Mutating a minibinder against an HNH endonuclease

How does a small protein hold on to a surface where lysines and arginines lie among aromatic rings? The charged groups are already comfortable in water, while the rings offer surfaces to pack against, and a binder has to accommodate both. This is the problem posed by our site, a stretch of strands and loops on an HNH endonuclease.

The target sequence, which may be a single domain of the protein: MEFRSIDGYEGIYEVCSDGTIWTCHGKTTYSNYHGKIKKRVWKRRQIKPQIQKRVRSKHSDKRVKLWKDKRMKTHLVSRLVATAFIPNPENKGFVNHKNGNPLDNSVENLEWTTRSENQLHALKTGLMSASKKVKLKSLANGNEYQFCSLAEASRFLGKNHGFLSRKLKDGKNIKGYEITLV

The starting minibinder, 94 residues long: MKLLYFENSEELIEYLEENGIKNPKEKLKEGLENASGFYVFEFDEPDSDDFDEEEFAEEYDDLFDVDDDEEVVMVPLEDEDDDLVYQVFAIRPR

Predicted starting complex, target first:
Amino acid sequence: MEFRSIDGYEGIYEVCSDGTIWTCHGKTTYSNYHGKIKKRVWKRRQIKPQIQKRVRSKHSDKRVKLWKDKRMKTHLVSRLVATAFIPNPENKGFVNHKNGNPLDNSVENLEWTTRSENQLHALKTGLMSASKKVKLKSLANGNEYQFCSLAEASRFLGKNHGFLSRKLKDGKNIKGYEITLV
Amino acid sequence: MKLLYFENSEELIEYLEENGIKNPKEKLKEGLENASGFYVFEFDEPDSDDFDEEEFAEEYDDLFDVDDDEEVVMVPLEDEDDDLVYQVFAIRPR
């Protein structure tokens, strides 16, 4: 378990390699109130993350609200951990969760990616609810073809990406092929 | 304690001037810049030694439903006796 300063919040907040965010230990403030000097030592505490579910993406993420200089900004926990612990020499723009669980922000579960790499990883984990693995068997010659998604299989048949999904939803057969979901 | 909401800076400034805040435009300065709205806490009793701005702001973080491209700027307003009378939270672009 390792702690590092959050860039821009040095002496205020730090990030743990387990994906948690904390106030810095021993933070001390002094104020002059009505002619008296007051000292306050802030207790170290975990900042409670908010789990944000975005309507359009259907994916959850963890966010924290961090205060500095009387300003509050919302930060993705995954980006705070990756920025602190994972080198990014190619300046990739996205952080991927290796096990497909966006609430697991431990450093071991994070990597910098491009958008294309991130999408491909999600499909390969087999945990995406929007993607199903598909086998097509030709009735003419018995050849079998396997695809990572209904969309890929649809394109193999020369159809738009939603073709097989709609056929299966309607309970309709596919001419010339036997379809199996795995 | 009373919670107020203002949609624009003109209404906020007028309210603060009517309620005894000196030069509210100058005091709110950067909080006014392109702000889309204001949450304002009005305190019933003069300030106490126990008030902590960061602890107070964290207690009400759930009130601020801000987008990723927004920030909240906290501006305390005191009367002429240095007693805290308003805590202003301005929502503005990051």
């Amino acid at each position: 378990m390792e702690f590092r300063s959050i860039d821009g919040y040095e002496g205020i907040y730090e990030v743990c390699s387990d994906g948690t965010i904390w106030t810095c230990h021993g933070k001390t403030t002094y104020s002059n109130y009505h002619g008296k000097i007051k000292k306050r030592v802030w207790k170290r505490r975990q900042i409670k993350p908010q789990i944000q579910k975005r309507v359009r993406s259907k994916h959850s993420d963890k966010r924290v609200k961090l205060w500095k200089d009387k300003r509050m900004k919302t930060h993705l926990v995954s980006r705070l951990v990756a920025t602190a612990f994972i080198p990014n020499p190619e300046n990739k723009g996205f952080v991927n969760h290796k096990n497909g669980n966006p609430l697991d922000n431990s450093v071991e579960n994070l990597e910098w990616t491009t958008r294309s790499e991130n999408q491909l990883h999600a499909l390969k984990t087999g945990l995406m609810s929007a993607s199903k693995k598909v086998k097509l068997k030709s009735l003419a010659n018995g050849n079998e073809y396997q695809f990572c998604s209904l969309a890929e299989a649809s394109r193999f048949l020369g159809k738009n990406h939603g073709f097989l999904s709609r056929k299966l939803k309607d309970g309709k057969n596919i001419k010339g092929y036997e379809i199996t979901l795995v | 304690m009373k919670l107020l909401y203002f949609e624009n800076s003109e209404e906020l400034i007028e309210y603060l001037e009517e309620n005894g805040i000196k030069n509210p435009k100058e005091k709110l300065k950067e909080g006014l810049e392109n702000a889309s709205g204001f949450y304002v806490f009005e305190f019933d009793e003069p300030d106490s030694d126990d008030f902590d701005e960061e602890e107070f702001a964290e207690e009400y973080d759930d009130l601020f439903d801000v987008d990723d491209d927004e920030e909240v700027v906290m501006v305390p307003l005191e009367d002429e006796d240095d007693d805290l009378v308003y805590q202003v939270f301005a929502i503005r672009p990051r």

Every structure and every effect on binding here is a computed estimate, plausible perhaps, but never measured. Each variant is made from the best design so far and compared with it.

What's the verdict on E58Q? Prediction: unfavourable, with weaker binding. Glu58, on the binder's third helix, forms a salt bridge with target Arg45. Glutamine has nearly the same shape but no charge, and with it the binder can no longer be placed reliably on the target. This suggests that the charge itself matters.

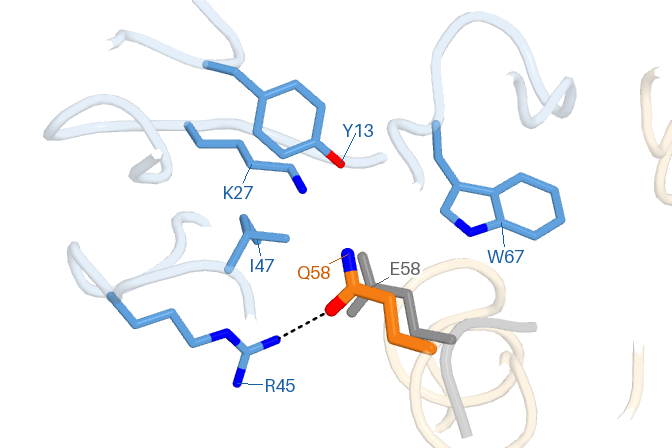
E58Q beside target Lys27, Arg45 and Trp67, with the old side chain in gray, the new one in orange and target residues in blue. Each close-up shows one of several predicted models, with close polar atoms joined by dashes; the text counts only contacts that most of the models share.

True or false: E55V would boost the binder's affinity. Prediction: false; affinity stays about level. On the same helix, Glu55 pairs with target Arg40, whereas valine rests against target Trp42. The nonpolar contact may make up for the lost salt bridge. The binder keeps Glu55.

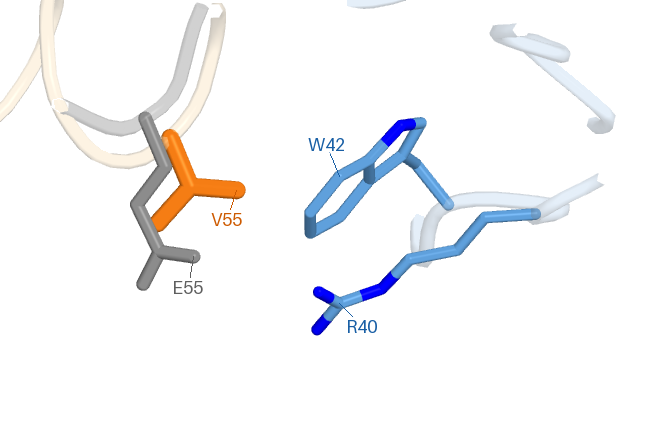
E55V with target Arg40 and Trp42.

Is the effect of V72M on affinity positive, negative, or null? Prediction: negative. Val72, in the binder's third strand, nestles against target Trp67 and Met72, and its backbone hydrogen-bonds to the backbone of that methionine. The variant has no dependable bound arrangement. Perhaps a long, flexible side chain fits poorly where a compact, strand-favouring valine sits.

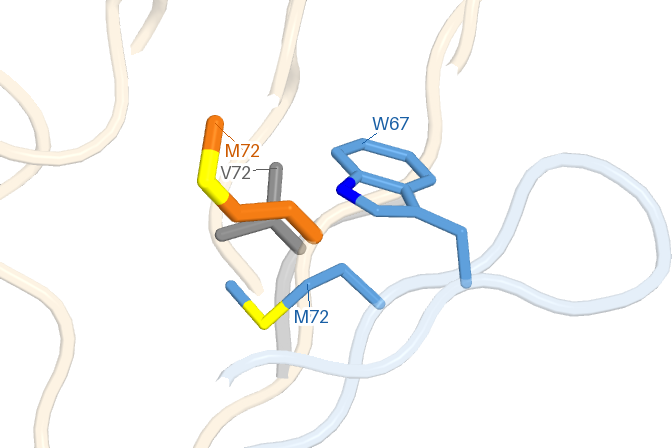
The binder's V72M mutation with target Trp67 and Met72.

How should we judge E53W? Prediction: unfavourable; binding weakens. Glu53, on the binder's third helix, makes a salt bridge with Lys70 in a target loop. Tryptophan replaces the charge with a bulky ring, and the binder's position becomes uncertain.

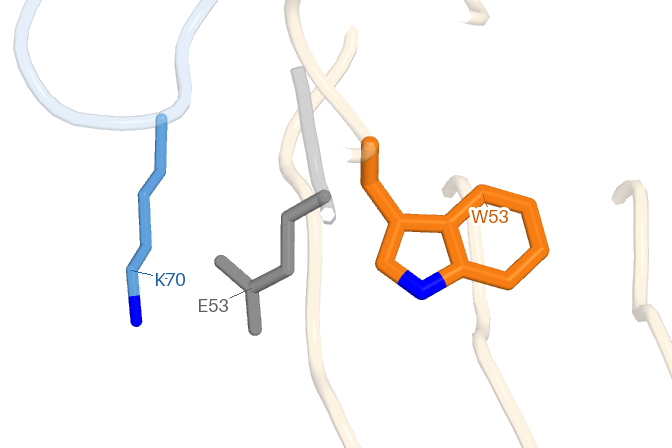
E53W with target Lys70.

True or false: E54A would strengthen binding. Prediction: false; affinity goes down. The binder's Glu54 reaches from that helix to pair with target Lys27. Alanine suits a helix but has neither the reach nor the charge, and no clear binding mode emerges.

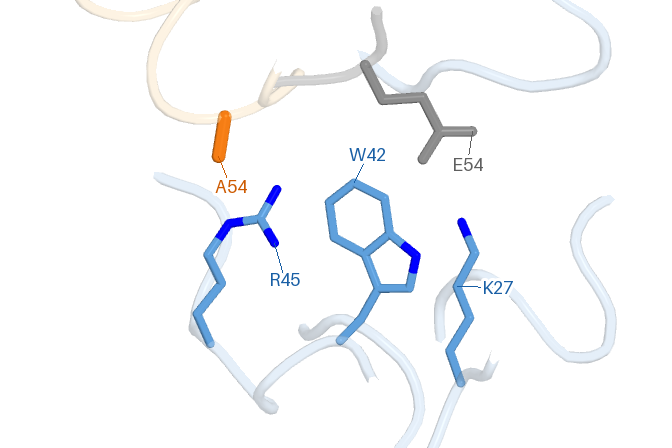
E54A laid onto the earlier design's pose, with target Lys27, Trp42 and Arg45.

Does E53A raise affinity, lower it, or leave it alone? Prediction: it lowers it. Alanine cannot form the salt bridge to target Lys70, and the complex is poorly defined. Since a small and a large replacement both fare worse, the likeliest shared cause is the missing carboxylate.

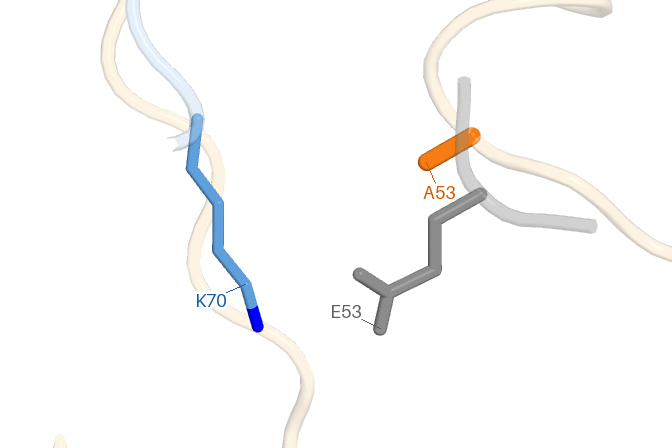
E53A overlaid on the earlier design's pose, with target Lys70.

What's the verdict on D62W? Prediction: unfavourable, with reduced affinity. Asp62, on the binder's third helix, hydrogen-bonds to target Gln50. With tryptophan the docking is too uncertain to tell whether the loss of that bond or the added bulk is responsible.

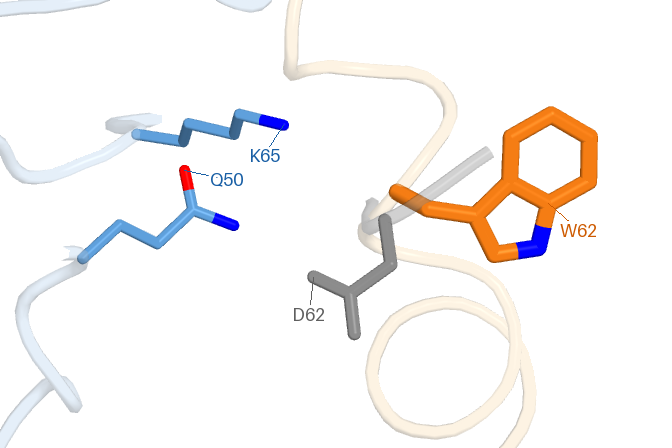
D62W placed on the earlier design's pose, with target Gln50 and Lys65.

True or false: M74E would tighten binding. Prediction: false; binding loosens. Met74, in the binder's third strand, lies against target Trp67 and Lys70 and makes a backbone hydrogen bond to the latter. Glutamate might seem a natural partner for lysine, yet the variant finds no convincing placement. This spot probably needs nonpolar packing more than another charge.

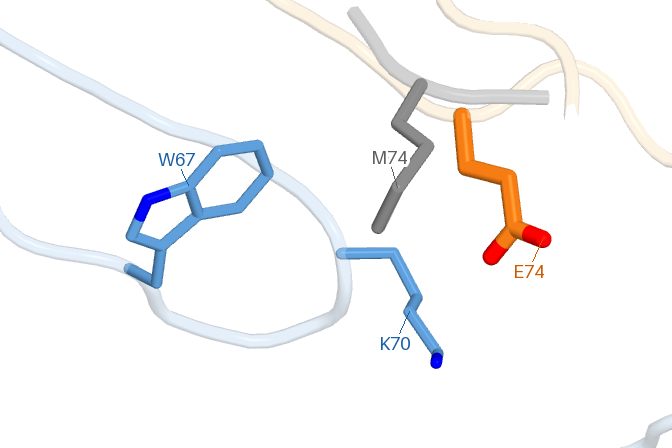
M74E with target Trp67 and Lys70.

Is the effect of D47V positive, negative, or null? Prediction: positive, making this the best design so far. In a binder loop, Asp47 leans on target Tyr33, which valine only grazes, so the local contact does not explain the gain.

Elsewhere, binder Glu58 and Asp61 settle against target Trp67, and binder Glu54 trades its salt bridge with target Lys27 for packing against Thr29. Binder Asp62 loses its hydrogen bond to target Gln50, and binder Phe64 leaves target Met72. The benefit may come from this wider adjustment.

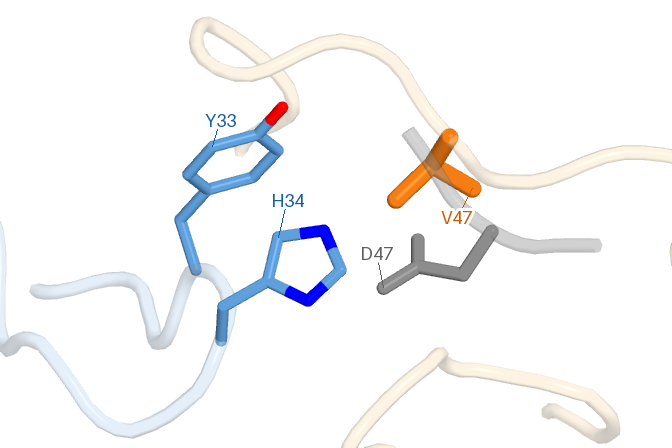
D47V with target Tyr33 and His34.

How does D61L fare? Prediction: very unfavourably, with much weaker binding. Asp61, on the binder's third helix, touches target Lys65 and Trp67, with a backbone hydrogen bond to the lysine and a hydrogen bond to the tryptophan. Leucine leaves the binding mode unresolved. Its side chain can pack but cannot hydrogen-bond, which hints that a polar group is needed here.

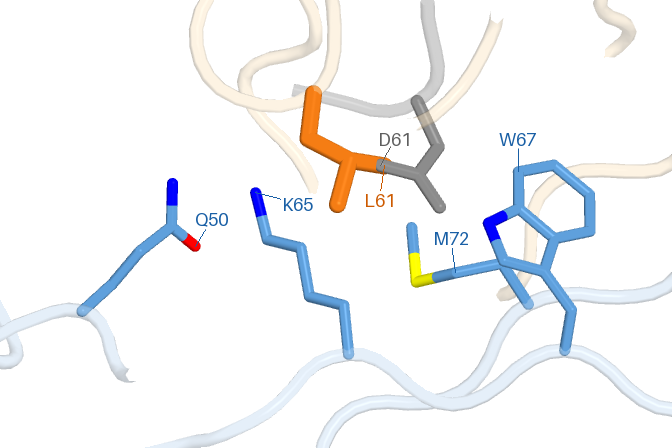
D61L with target Gln50, Lys65, Trp67 and Met72.

True or false: E58K would increase affinity. Prediction: false; affinity falls steeply. In the best design so far, Glu58 forms salt bridges with target Lys27 and Arg45, hydrogen-bonds to Tyr13 and touches Trp67. Lysine brings a positive charge to this positive patch, and no trustworthy complex results. As with E58Q, the position appears to need an acid.

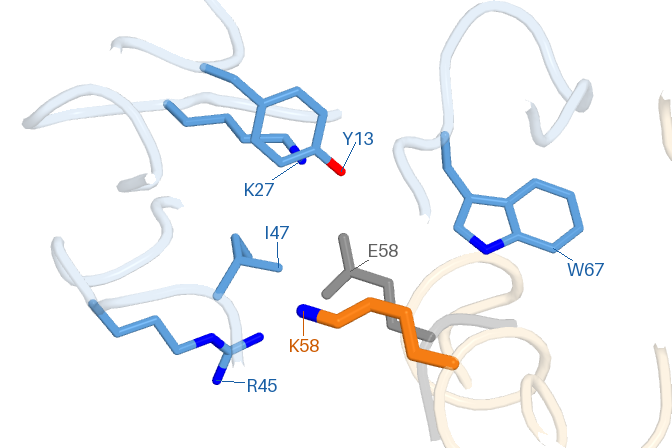
E58K with target Tyr13, Lys27, Arg45 and Trp67.

Is E71Y positive, negative, or null for binding? Prediction: negative. Glu71, in the binder's third strand, forms a salt bridge with target Arg71 and lies along Lys73. Tyrosine instead hydrogen-bonds to that arginine and packs against it, apparently a poor exchange for the charge pair.

Other shifts may contribute. Binder Glu54 and Phe64 gain contact with target Trp67, but Glu54 leaves target Thr29, and binder Glu58 loses its bonds to target Tyr13 and Lys27.

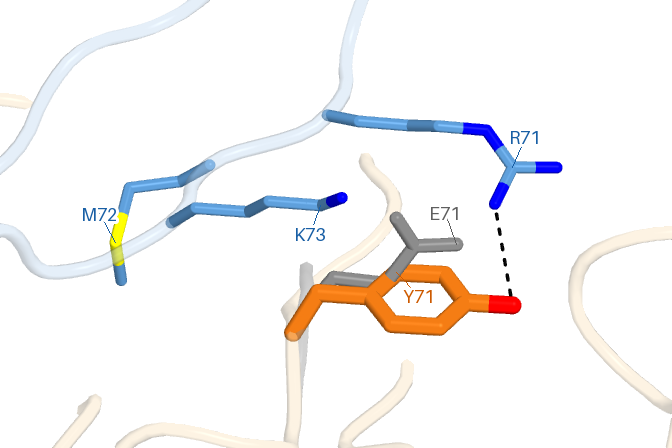
E71Y with target Arg71, Met72 and Lys73.

What's the verdict on D62W now that the binder carries Val47? Prediction: neutral; binding is essentially unchanged. Here binder Asp62 only brushes target Gln50 and Lys65, and tryptophan makes a backbone hydrogen bond to Gln50. The mutation may cost less than before because the aspartate's own hydrogen bond is already gone. Asp62 stays.

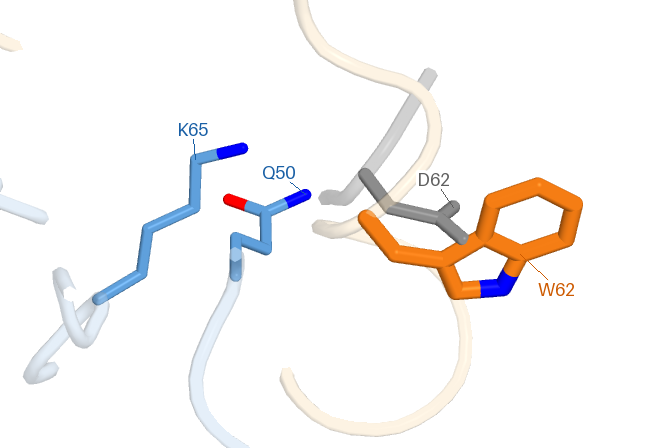
D62W with target Gln50 and Lys65.

True or false: D49E would boost affinity. Prediction: true, affinity goes up, and the mutation is carried forward. Asp49, in a binder loop, rests on target Tyr33 and forms a salt bridge with Lys38. Glutamate keeps both contacts and also packs against the lysine, plausibly thanks to its extra methylene.

Meanwhile, binder Asp52 gains a salt bridge with target Arg40, and binder Glu54 pairs again with target Lys27 and meets Trp42. Both give up contacts with target Thr29, and binder Glu58 loses its hydrogen bond to target Tyr13.

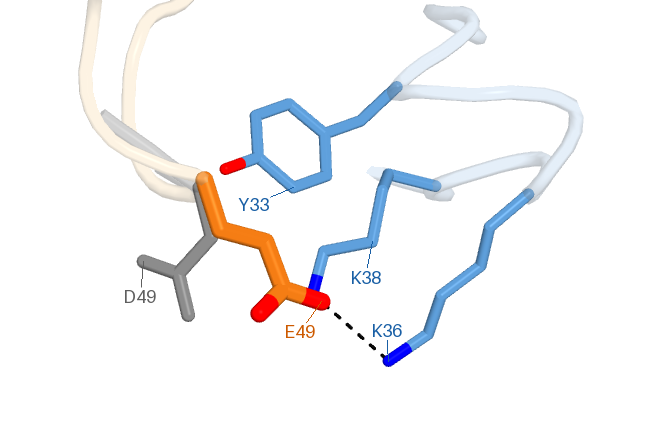
D49E with target Tyr33, Lys36 and Lys38.

Is the effect of R94Q positive, negative, or null? Prediction: null, or close to it. The binder's terminal Arg94 lies against target Lys73 and hydrogen-bonds to the backbone of Thr74. Glutamine keeps only the packing. That bond may be worth little, or shedding a positive charge may offset its loss. Arg94 is retained.

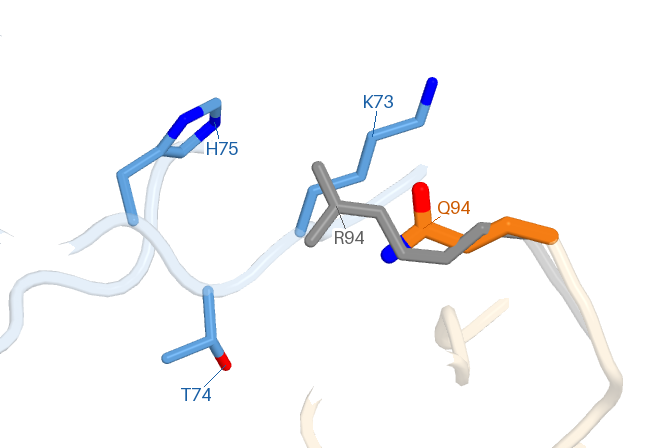
R94Q with target Lys73, Thr74 and His75.

What's the verdict on D61Q? Prediction: favourable; binding improves, and the mutation is kept. Like aspartate, glutamine packs against target Lys65 and hydrogen-bonds to Trp67, although the backbone hydrogen bond to Lys65 disappears. Binder Glu49 gains a backbone hydrogen bond to target Lys38, and binder Val72 gains packing against target Trp67. Taken with D61L, this suggests that position 61 needs hydrogen bonding more than charge.

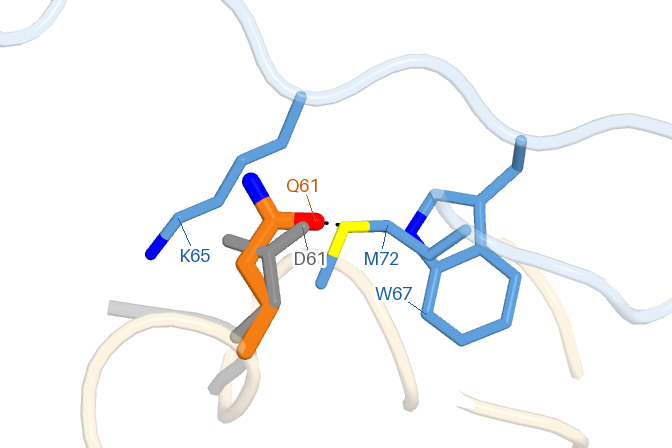
D61Q with target Lys65, Trp67 and Met72.

The best design overall combines D47V, D49E and D61Q. It is predicted to bind far better than the start, and its interface is modelled with confidence.

Its sequence: MKLLYFENSEELIEYLEENGIKNPKEKLKEGLENASGFYVFEFDEPVSEDFDEEEFAEEYQDLFDVDDDEEVVMVPLEDEDDDLVYQVFAIRPR

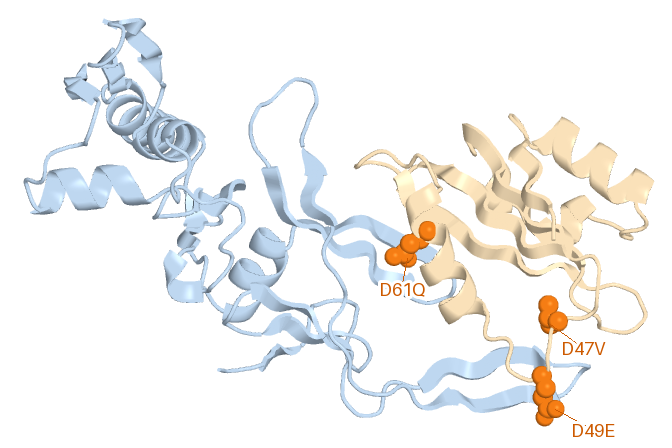
The whole final complex, with the target in pale blue, the binder in pale orange and the side chains that differ from the start as orange spheres.

So what does this target want from a binder? The predictions favour acids facing its basic residues: binder Glu53 with target Lys70, Glu54 with Lys27, Glu58 with Arg45, and Glu71 with Arg71 and Lys73. Around target Trp67, they favour nonpolar Val72 and Met74 on a binder strand that pairs with the target's backbone, along with a hydrogen-bonding glutamine at binder position 61. In the binder's loop, they prefer valine at 47 and the longer acid at 49.

Binder positions 55 and 94 tolerate the replacements tried, while tolerance at 62 depends on the rest of the design. The predictions argue against removing the acids at 53, 54, 58 and 71, lengthening Val72 to methionine or putting an acid at 74, and most strongly against leucine at 61 or a positive charge at 58.